Designing a nanobody against an acidic surface of YhbY

How do you cover a small hydrophobic patch surrounded by carboxylates? Burying it also takes water away from those charges, which then need new partners. That is the problem at this site on YhbY, a ribosome assembly RNA-binding protein from Bacillota. Nothing here is measured in a lab: the structures are predicted, and each effect is judged from the modelled interface.

Target sequence: MLTTKQKAYLRSLAQTERPIFQVGKDSISDNLVKTVSDALRVRELIKVSILKNAPGDVKEIAFDLARLTKSELIQVIGRQVVLYKKAKEPKILLP

Starting nanobody: EVQLVESGGGVVQPGGSLRLSCVASRITVSSSFMAWYRQTPGNQRDWLATISSSGNTFYADSVKGRFTVSRDNAKNTVYLQMNSLRPEDTALYYCRDINYNYWGQGTLVTVSS

Modelled complex:
């Protein structure tokens, strides 16, 4: 789907982004999935923080989020996850 | 203590069908995202399907159209219906509660002539 060059570009854009959602002890919920999906539709590229009290492995939670929001997992660094979904009217111009 | 117990595995010929069950105790399956994974020796567990607490379903491309996840809330049980089975579907199949990261012990499926 995304090329290696496109993923690298998205990672560079994400460097200065701050997480706007947190996953905590209750993990993923239907409300979280809807809220993250809505944000992806508007912003295309978002960062999610996985709190230490979240049950399970950070990378697995990241894959779960990507699967459930039908988005691309761009990066996992520490406990931060970057997700991307192309909007109908894209704001991010991929190389 | 939360327990997830898978059953329904066995030996089946290519093209055959099996239904796996995952019975949960001390959690309510309709309050969690429940998922099925499988694992072959020497490999990581592969995600197959998820059913959300509201009943929405999600599938890996490799099984879409052949596998169906469902649940019976009265029996506190999640199912994986597997159709058109292939030798490469041979694996140990796991049920998982995503919200609290509980895993079952697995049920073996062997697809062989």
């Amino acid at each position: 789907m995304l090329t290696t060059k496109q993923k690298a570009y998205l990672r560079s854009l994400a460097q200065t982004e701050r997480p706007i959602f947190q996953v905590g002890k209750d993990s993923i919920s239907d409300n979280l999935v809807k809220t993250v999906s809505d944000a992806l539709r508007v912003r295309e590229l978002i960062k999610v923080s996985i709190l230490k009290n979240a049950p399970g492995d950070v990378k697995e939670i990241a894959f779960d989020l990507a699967r459930l929001t039908k988005s691309e997992l761009i990066q996992v660094i520490g406990r931060q996850v970057v997700l991307y979904k192309k909007a109908k009217e894209p704001k991010i111009l991929l190389p | 203590e939360v327990q997830l117990v898978e059953s329904g595995g066995g030996v089946v010929q290519p093209g055959g069908s099996l239904r796996l069950s995952c019975v949960a105790s001390r959690i309510t399956v309709s309050s969690s995202f429940m998922a099925w994974y499988r694992q072959t020796p020497g490999n990581q567990r592969d995600w197959l399907a998820t059913i959300s607490s509201s009943g929405n379903t999600f599938y890996a491309d490799s099984v879409k159209g052949r596998f169906t996840v469902s649940r019976d809330n009265a029996k506190n049980t999640v199912y994986l219906q597997m159709n058109s089975l292939r030798p490469e579907d041979t694996a140990l199949y796991y049920c998982r509660d995503i919200n609290y990261n509980y895993w079952g012990q697995g049920t073996l499926v062997t697809v062989s002539s």

Numbering runs sequentially along each chain, with no antibody scheme. Initially, binder F33 in CDR1 lies against target I28, S29, D30, V33 and L68. In CDR2, S52, S53 and S54 hydrogen bond to target D30, while T50 and F58 touch target L68. Framework W47 rests on target R67. In CDR3, R96 forms salt bridges with target E60 and D64, I98 contacts target D64, and N99 bonds to the target backbone at D26 and I28. Each step modifies the running best.

Step 1 changes F to Q at position 58, for a predicted affinity loss. The glutamine leaves target L68 for target R67, hydrogen bonding to its backbone, and binder T50 also loses target L68. A polar amide may be poorly suited beside this leucine.

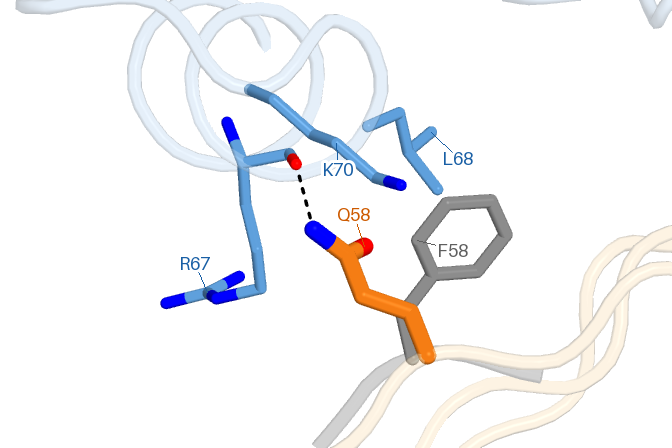
F to Q at position 58 near target R67, L68 and K70, with the old side chain gray, the new one orange and target residues blue. Only one of the repeated predictions is pictured each time, with dashes for its possible hydrogen bonds; the text counts only contacts that most of the models share.

Step 2 combines F to V at position 33, I to K at 98, N to L at 99 and N to K at 101. Versus the running best, it is predicted to bind far worse. No reliable pose emerges, so the damage cannot be assigned, although losing the central aromatic ring is a plausible cause.

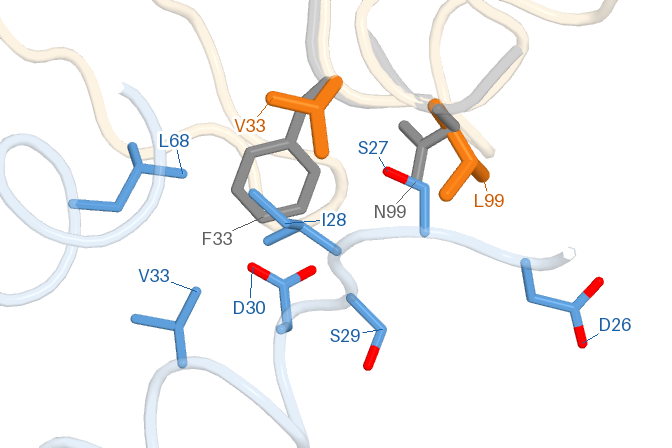
F to V at 33 and N to L at 99, overlaid on the earlier pose near target D26, I28, D30 and L68.

Step 3 changes F to V at position 58, and the computed result is tighter binding. Valine only grazes target R67, L68 and K70, so the old ring's packing on that leucine appears dispensable. The contacts do not explain the gain. This becomes the running best.

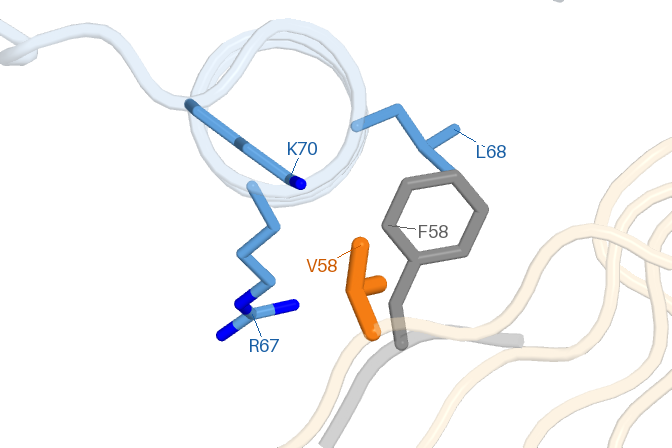
F to V at 58 near target R67, L68 and K70.

Step 4 brings F to W at position 33, V to Q at 58 and N to F at 99, for a large predicted affinity loss. The binder cannot be placed with confidence. Bulkier rings might crowd the target loop around I28, but neither is tested alone.

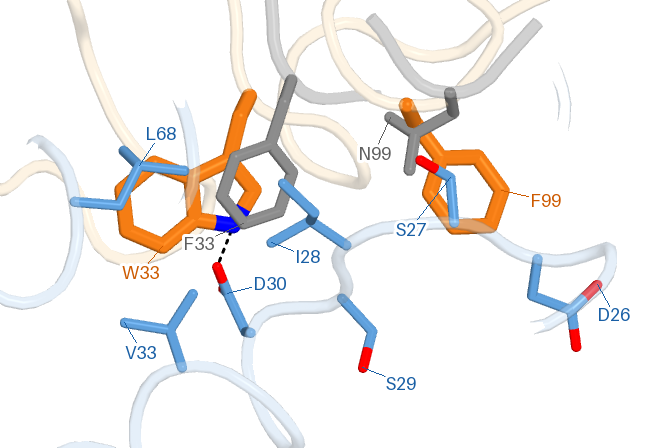
F to W at 33 and N to F at 99 near target D26, I28, D30 and L68.

Step 5 makes F to L at position 33, S to D at 53, I to Q at 98 and N to W at 101. Against the running best, modelled binding is worse. The nanobody relocates, putting L33 on target A39, Q98 on target I20 and W101 on target E17. Binder D53 pairs with target R41 but sits near the like charge of target D38. Repulsion from target D30 may help drive the move.

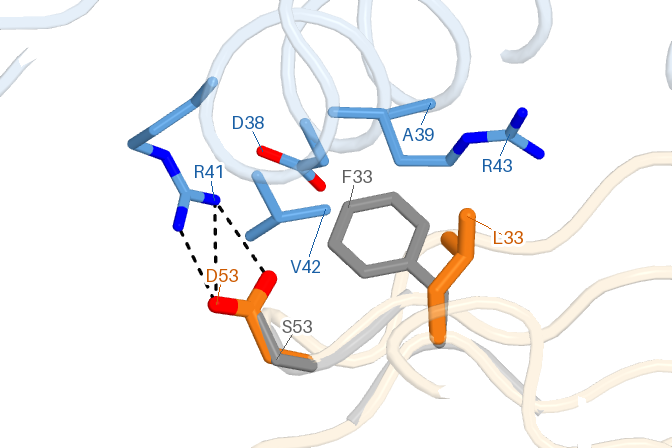
F to L at 33 and S to D at 53, with the old binder overlaid on the new pose near target D38, A39 and R41.

Step 6 makes F to Y at position 33, T to L at 50 and N to V at 101, and computed binding is much weaker. Binder Y33 hydrogen bonds to target D30 but loses target V33, and the pose shifts, separating binder S52 and S54 from that aspartate. Binder L50 keeps target L68, while V101 only brushes target P55 and G56. The new hydroxyl may compete with the serines, though it is not isolated here.

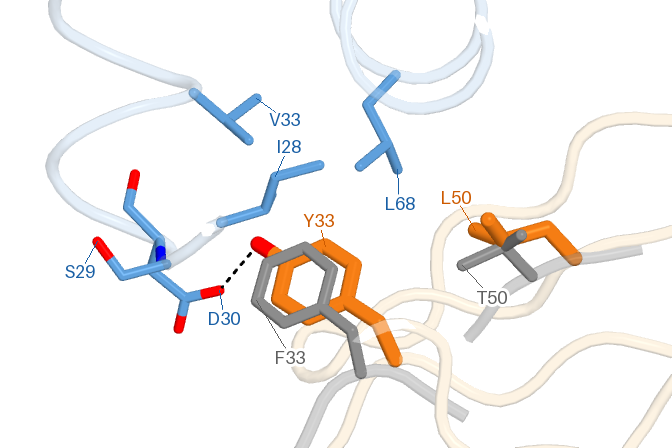
F to Y at 33 and T to L at 50 near target I28, D30, V33 and L68.

Step 7 changes Y to D at position 100, for a predicted affinity gain. Neither residue makes a lasting target contact from this CDR3 position, so the contacts offer no explanation. D100 is carried forward.

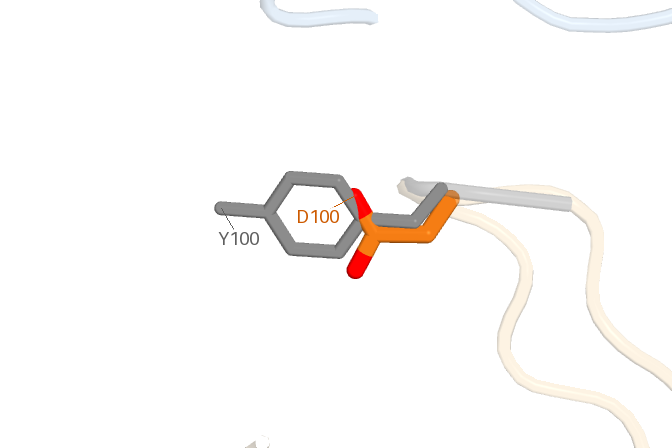
Y to D at 100, with no target residue close enough to draw.

Step 8 combines S to R at position 53, S to T at 54 and V to Y at 58. Versus the running best, it is predicted to bind about equally well. Binder 53 trades target D30 for the target D26 backbone, T54 keeps its bonds to target D30 and adds packing, and Y58 reaches target L68. Binder Y37 and N56 gain bonds to target R67 and D30 respectively, but binder R96 now sits near that positive R67. Gains and costs may cancel, and nothing is kept.

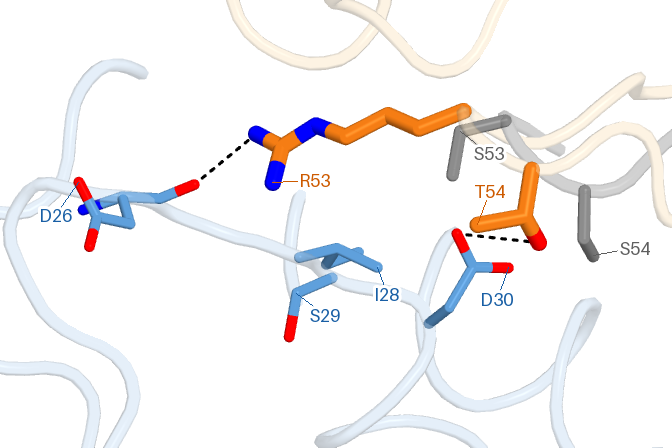
S to R at 53 and S to T at 54 near target D26, I28, S29 and D30.

Step 9 makes S to R at position 53 alone, and computed binding is weaker. The serine's hydrogen bond to target D30 gives way to glancing contacts along that loop, which probably do not repay the loss.

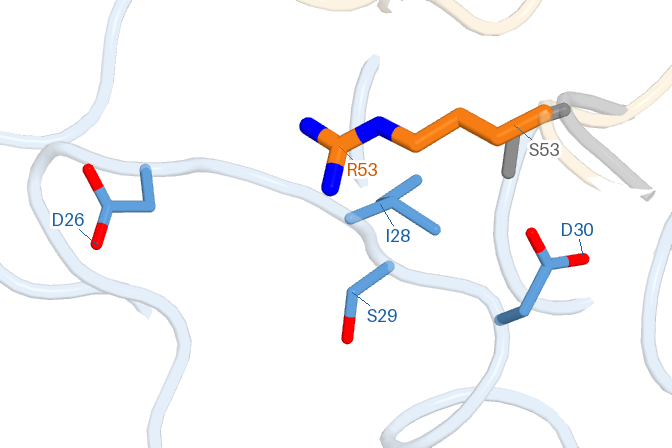
S to R at 53 near target D26, I28, S29 and D30.

Step 10 changes R to Y at position 96, for a large predicted affinity loss. No dependable pose remains. A neutral ring cannot replace the salt bridges to target E60 and D64, suggesting that this charge anchors the binder.

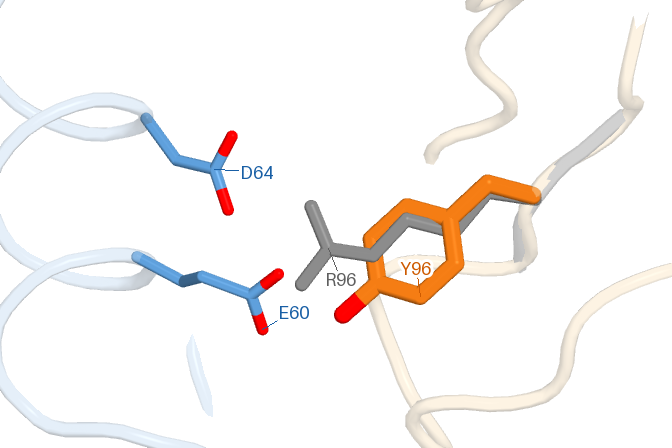
R to Y at 96, overlaid on the earlier pose near target E60 and D64.

Step 11 brings S to Y at position 54, V to Y at 58, I to L at 98 and N to K at 99. Compared with the running best, it is expected to bind better. Binder Y54 keeps the backbone bond to target D30 and swaps the side-chain bond for packing. Y58 meets target L68, L98 stays on target D64, and K99 leaves the target I28 backbone to lie against target D26, where its charge may help. Binder Y37 bonds to target R67, and both binder N56 and the S53 backbone bond to target D30. All the substitutions carry forward, with the credit unresolved.

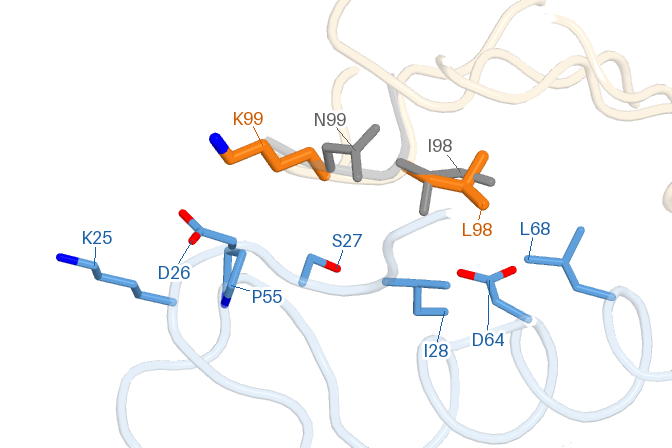
N to K at 99 and I to L at 98 near target D26, I28, P55 and D64.

Step 12 tries S to R at position 53 in this new background, and computed binding is essentially unaltered. The backbone bond to target D30 disappears, and arginine only skims target S29 and D30. Perhaps it costs less now because the serine's side-chain bond is already gone. S53 stays.

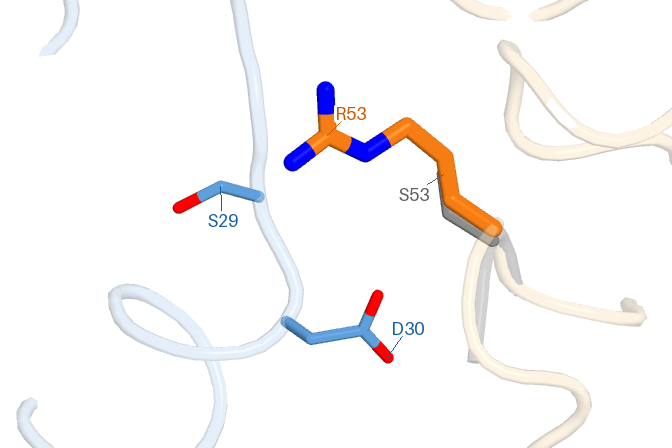
S to R at 53 near target S29 and D30.

Step 13 changes R to H at position 96, for a large predicted affinity loss. The binding mode becomes uncertain. Histidine is shorter and mostly neutral, so it probably cannot hold target E60 and D64.

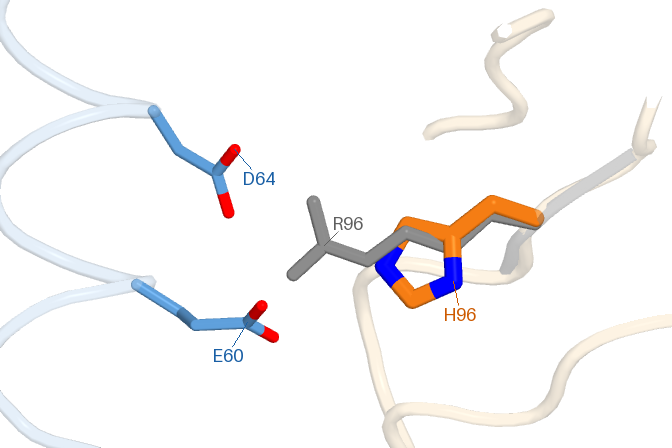
R to H at 96, overlaid on the earlier pose near target E60 and D64.

Step 14 makes F to R at position 33. Versus the running best, modelled binding is far worse. In a different pose, the arginine bonds to target S27, contacts target E60 and I61, and pairs with target D64. Even that salt bridge apparently cannot compensate for leaving the hydrophobic patch.

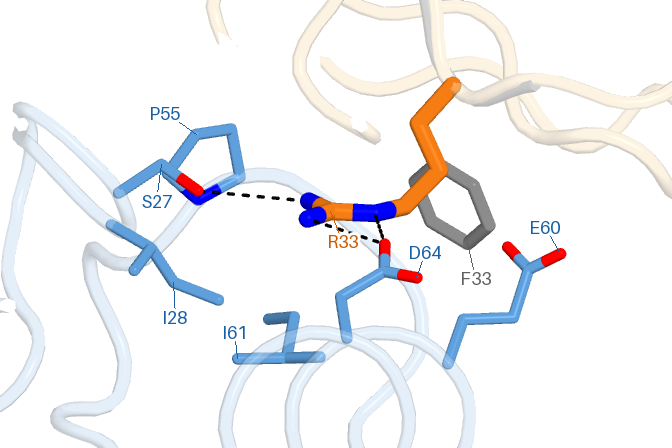
F to R at 33, with the old binder overlaid on the new pose near target S27, E60, I61 and D64.

Step 15 combines S to R at position 32, S to R at 53 and Y to T at 54, and computed binding is tighter. Binder R53 now bonds to the target backbone at D26 and I28, T54 restores a side-chain bond to target D30, and K99 gains target P55. Position 32 in CDR1 has no stable contact before or after. As in step 8, R53 finds the target backbone when paired with T54, hinting at cooperation without proving it. This becomes the running best.

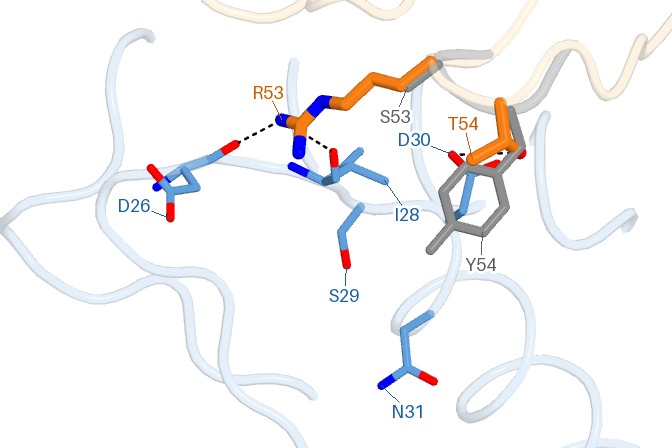
S to R at 53 and Y to T at 54 near target D26, I28 and D30.

Step 16 changes R to Y at position 53, for a predicted affinity loss. Tyrosine keeps the bond to the target I28 backbone but loses target D26. Arginine's reach or charge probably matters in this setting.

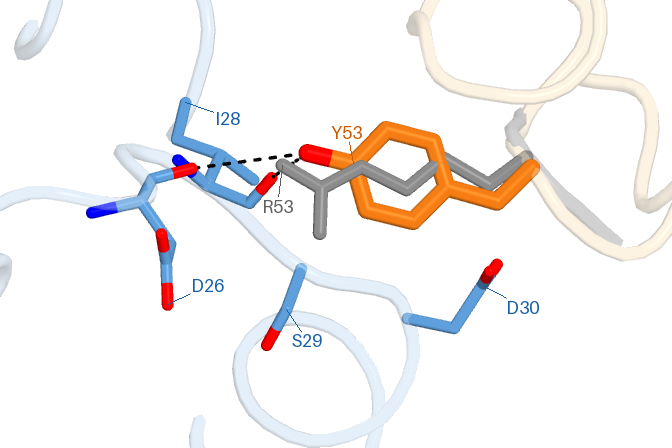
R to Y at 53 near target D26, I28, S29 and D30.

Step 17 makes R to S at position 96, L to Y at 98 and K to Q at 99. Against the running best, it is predicted to bind far worse. No trustworthy pose is found. Removing positive charges beside target D64 and D26 is a likely cause, consistent with the other substitutions at 96, though the effects cannot be separated.

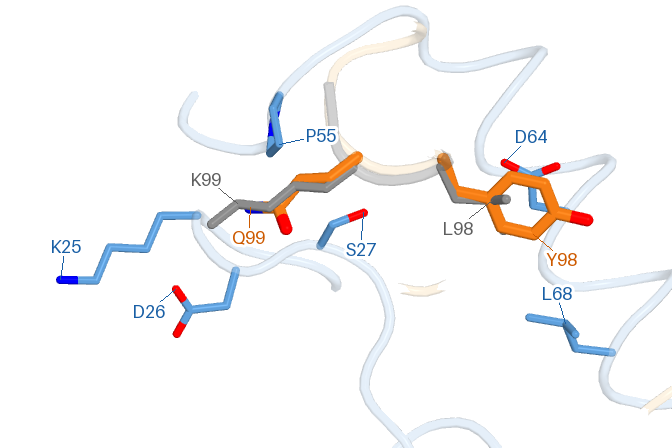
K to Q at 99 and L to Y at 98, overlaid on the earlier pose near target D26, P55, D64 and L68.

Step 18 changes L to F at position 98, and computed binding is weaker. The ring keeps target D64 and adds target L68, and new contacts elsewhere include a salt bridge from binder D61 to target K70. However, binder F33 loses target V33, and binder T54 loses its packing and backbone bond to target D30. The extra bulk seems to disturb the central fit.

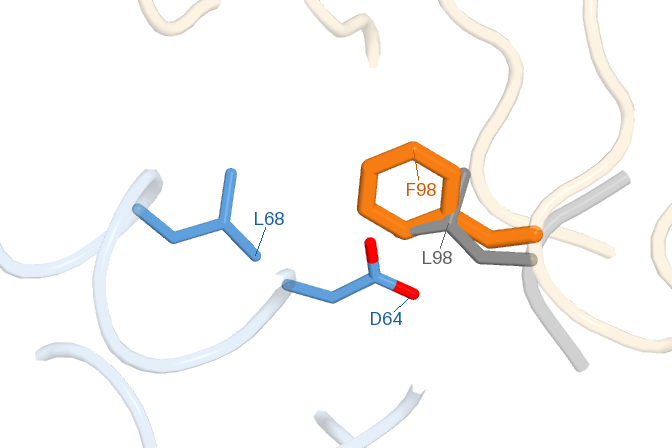
L to F at 98 near target D64 and L68.

The overall best comes from step 15, with a confidently modelled interface and far better predicted binding than the start. Its new residues are R32, R53, T54, Y58, L98, K99 and D100.

Final sequence: EVQLVESGGGVVQPGGSLRLSCVASRITVSSRFMAWYRQTPGNQRDWLATISRTGNTYYADSVKGRFTVSRDNAKNTVYLQMNSLRPEDTALYYCRDLKDNYWGQGTLVTVSS

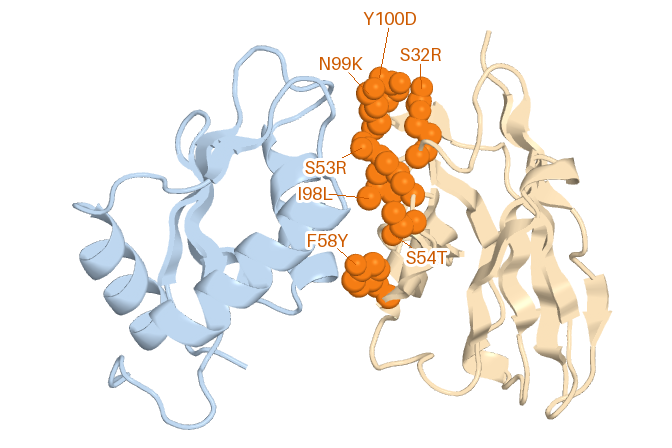
The final complex, with the target pale blue, the binder pale orange and side chains that differ from the start as orange spheres.

The predictions favor a binder built around F33 on the target's I28, V33 and L68 patch, and R96 paired with target D64. Around target D30 they favor small hydrogen bond donors at binder 52, 54 and 56. The target's D26 loop suits long positive side chains at binder 99 and 53, the latter when accompanied by T54. Binder Y37 and W47 meet target R67, an aliphatic residue fits at 98, and valine or tyrosine works at 58. D100 is favored for reasons the contacts leave open. Avoid replacing binder F33 or R96, putting glutamine at 58, or adding aromatic bulk at 98, and be wary of new contacts that loosen the hold on target D30.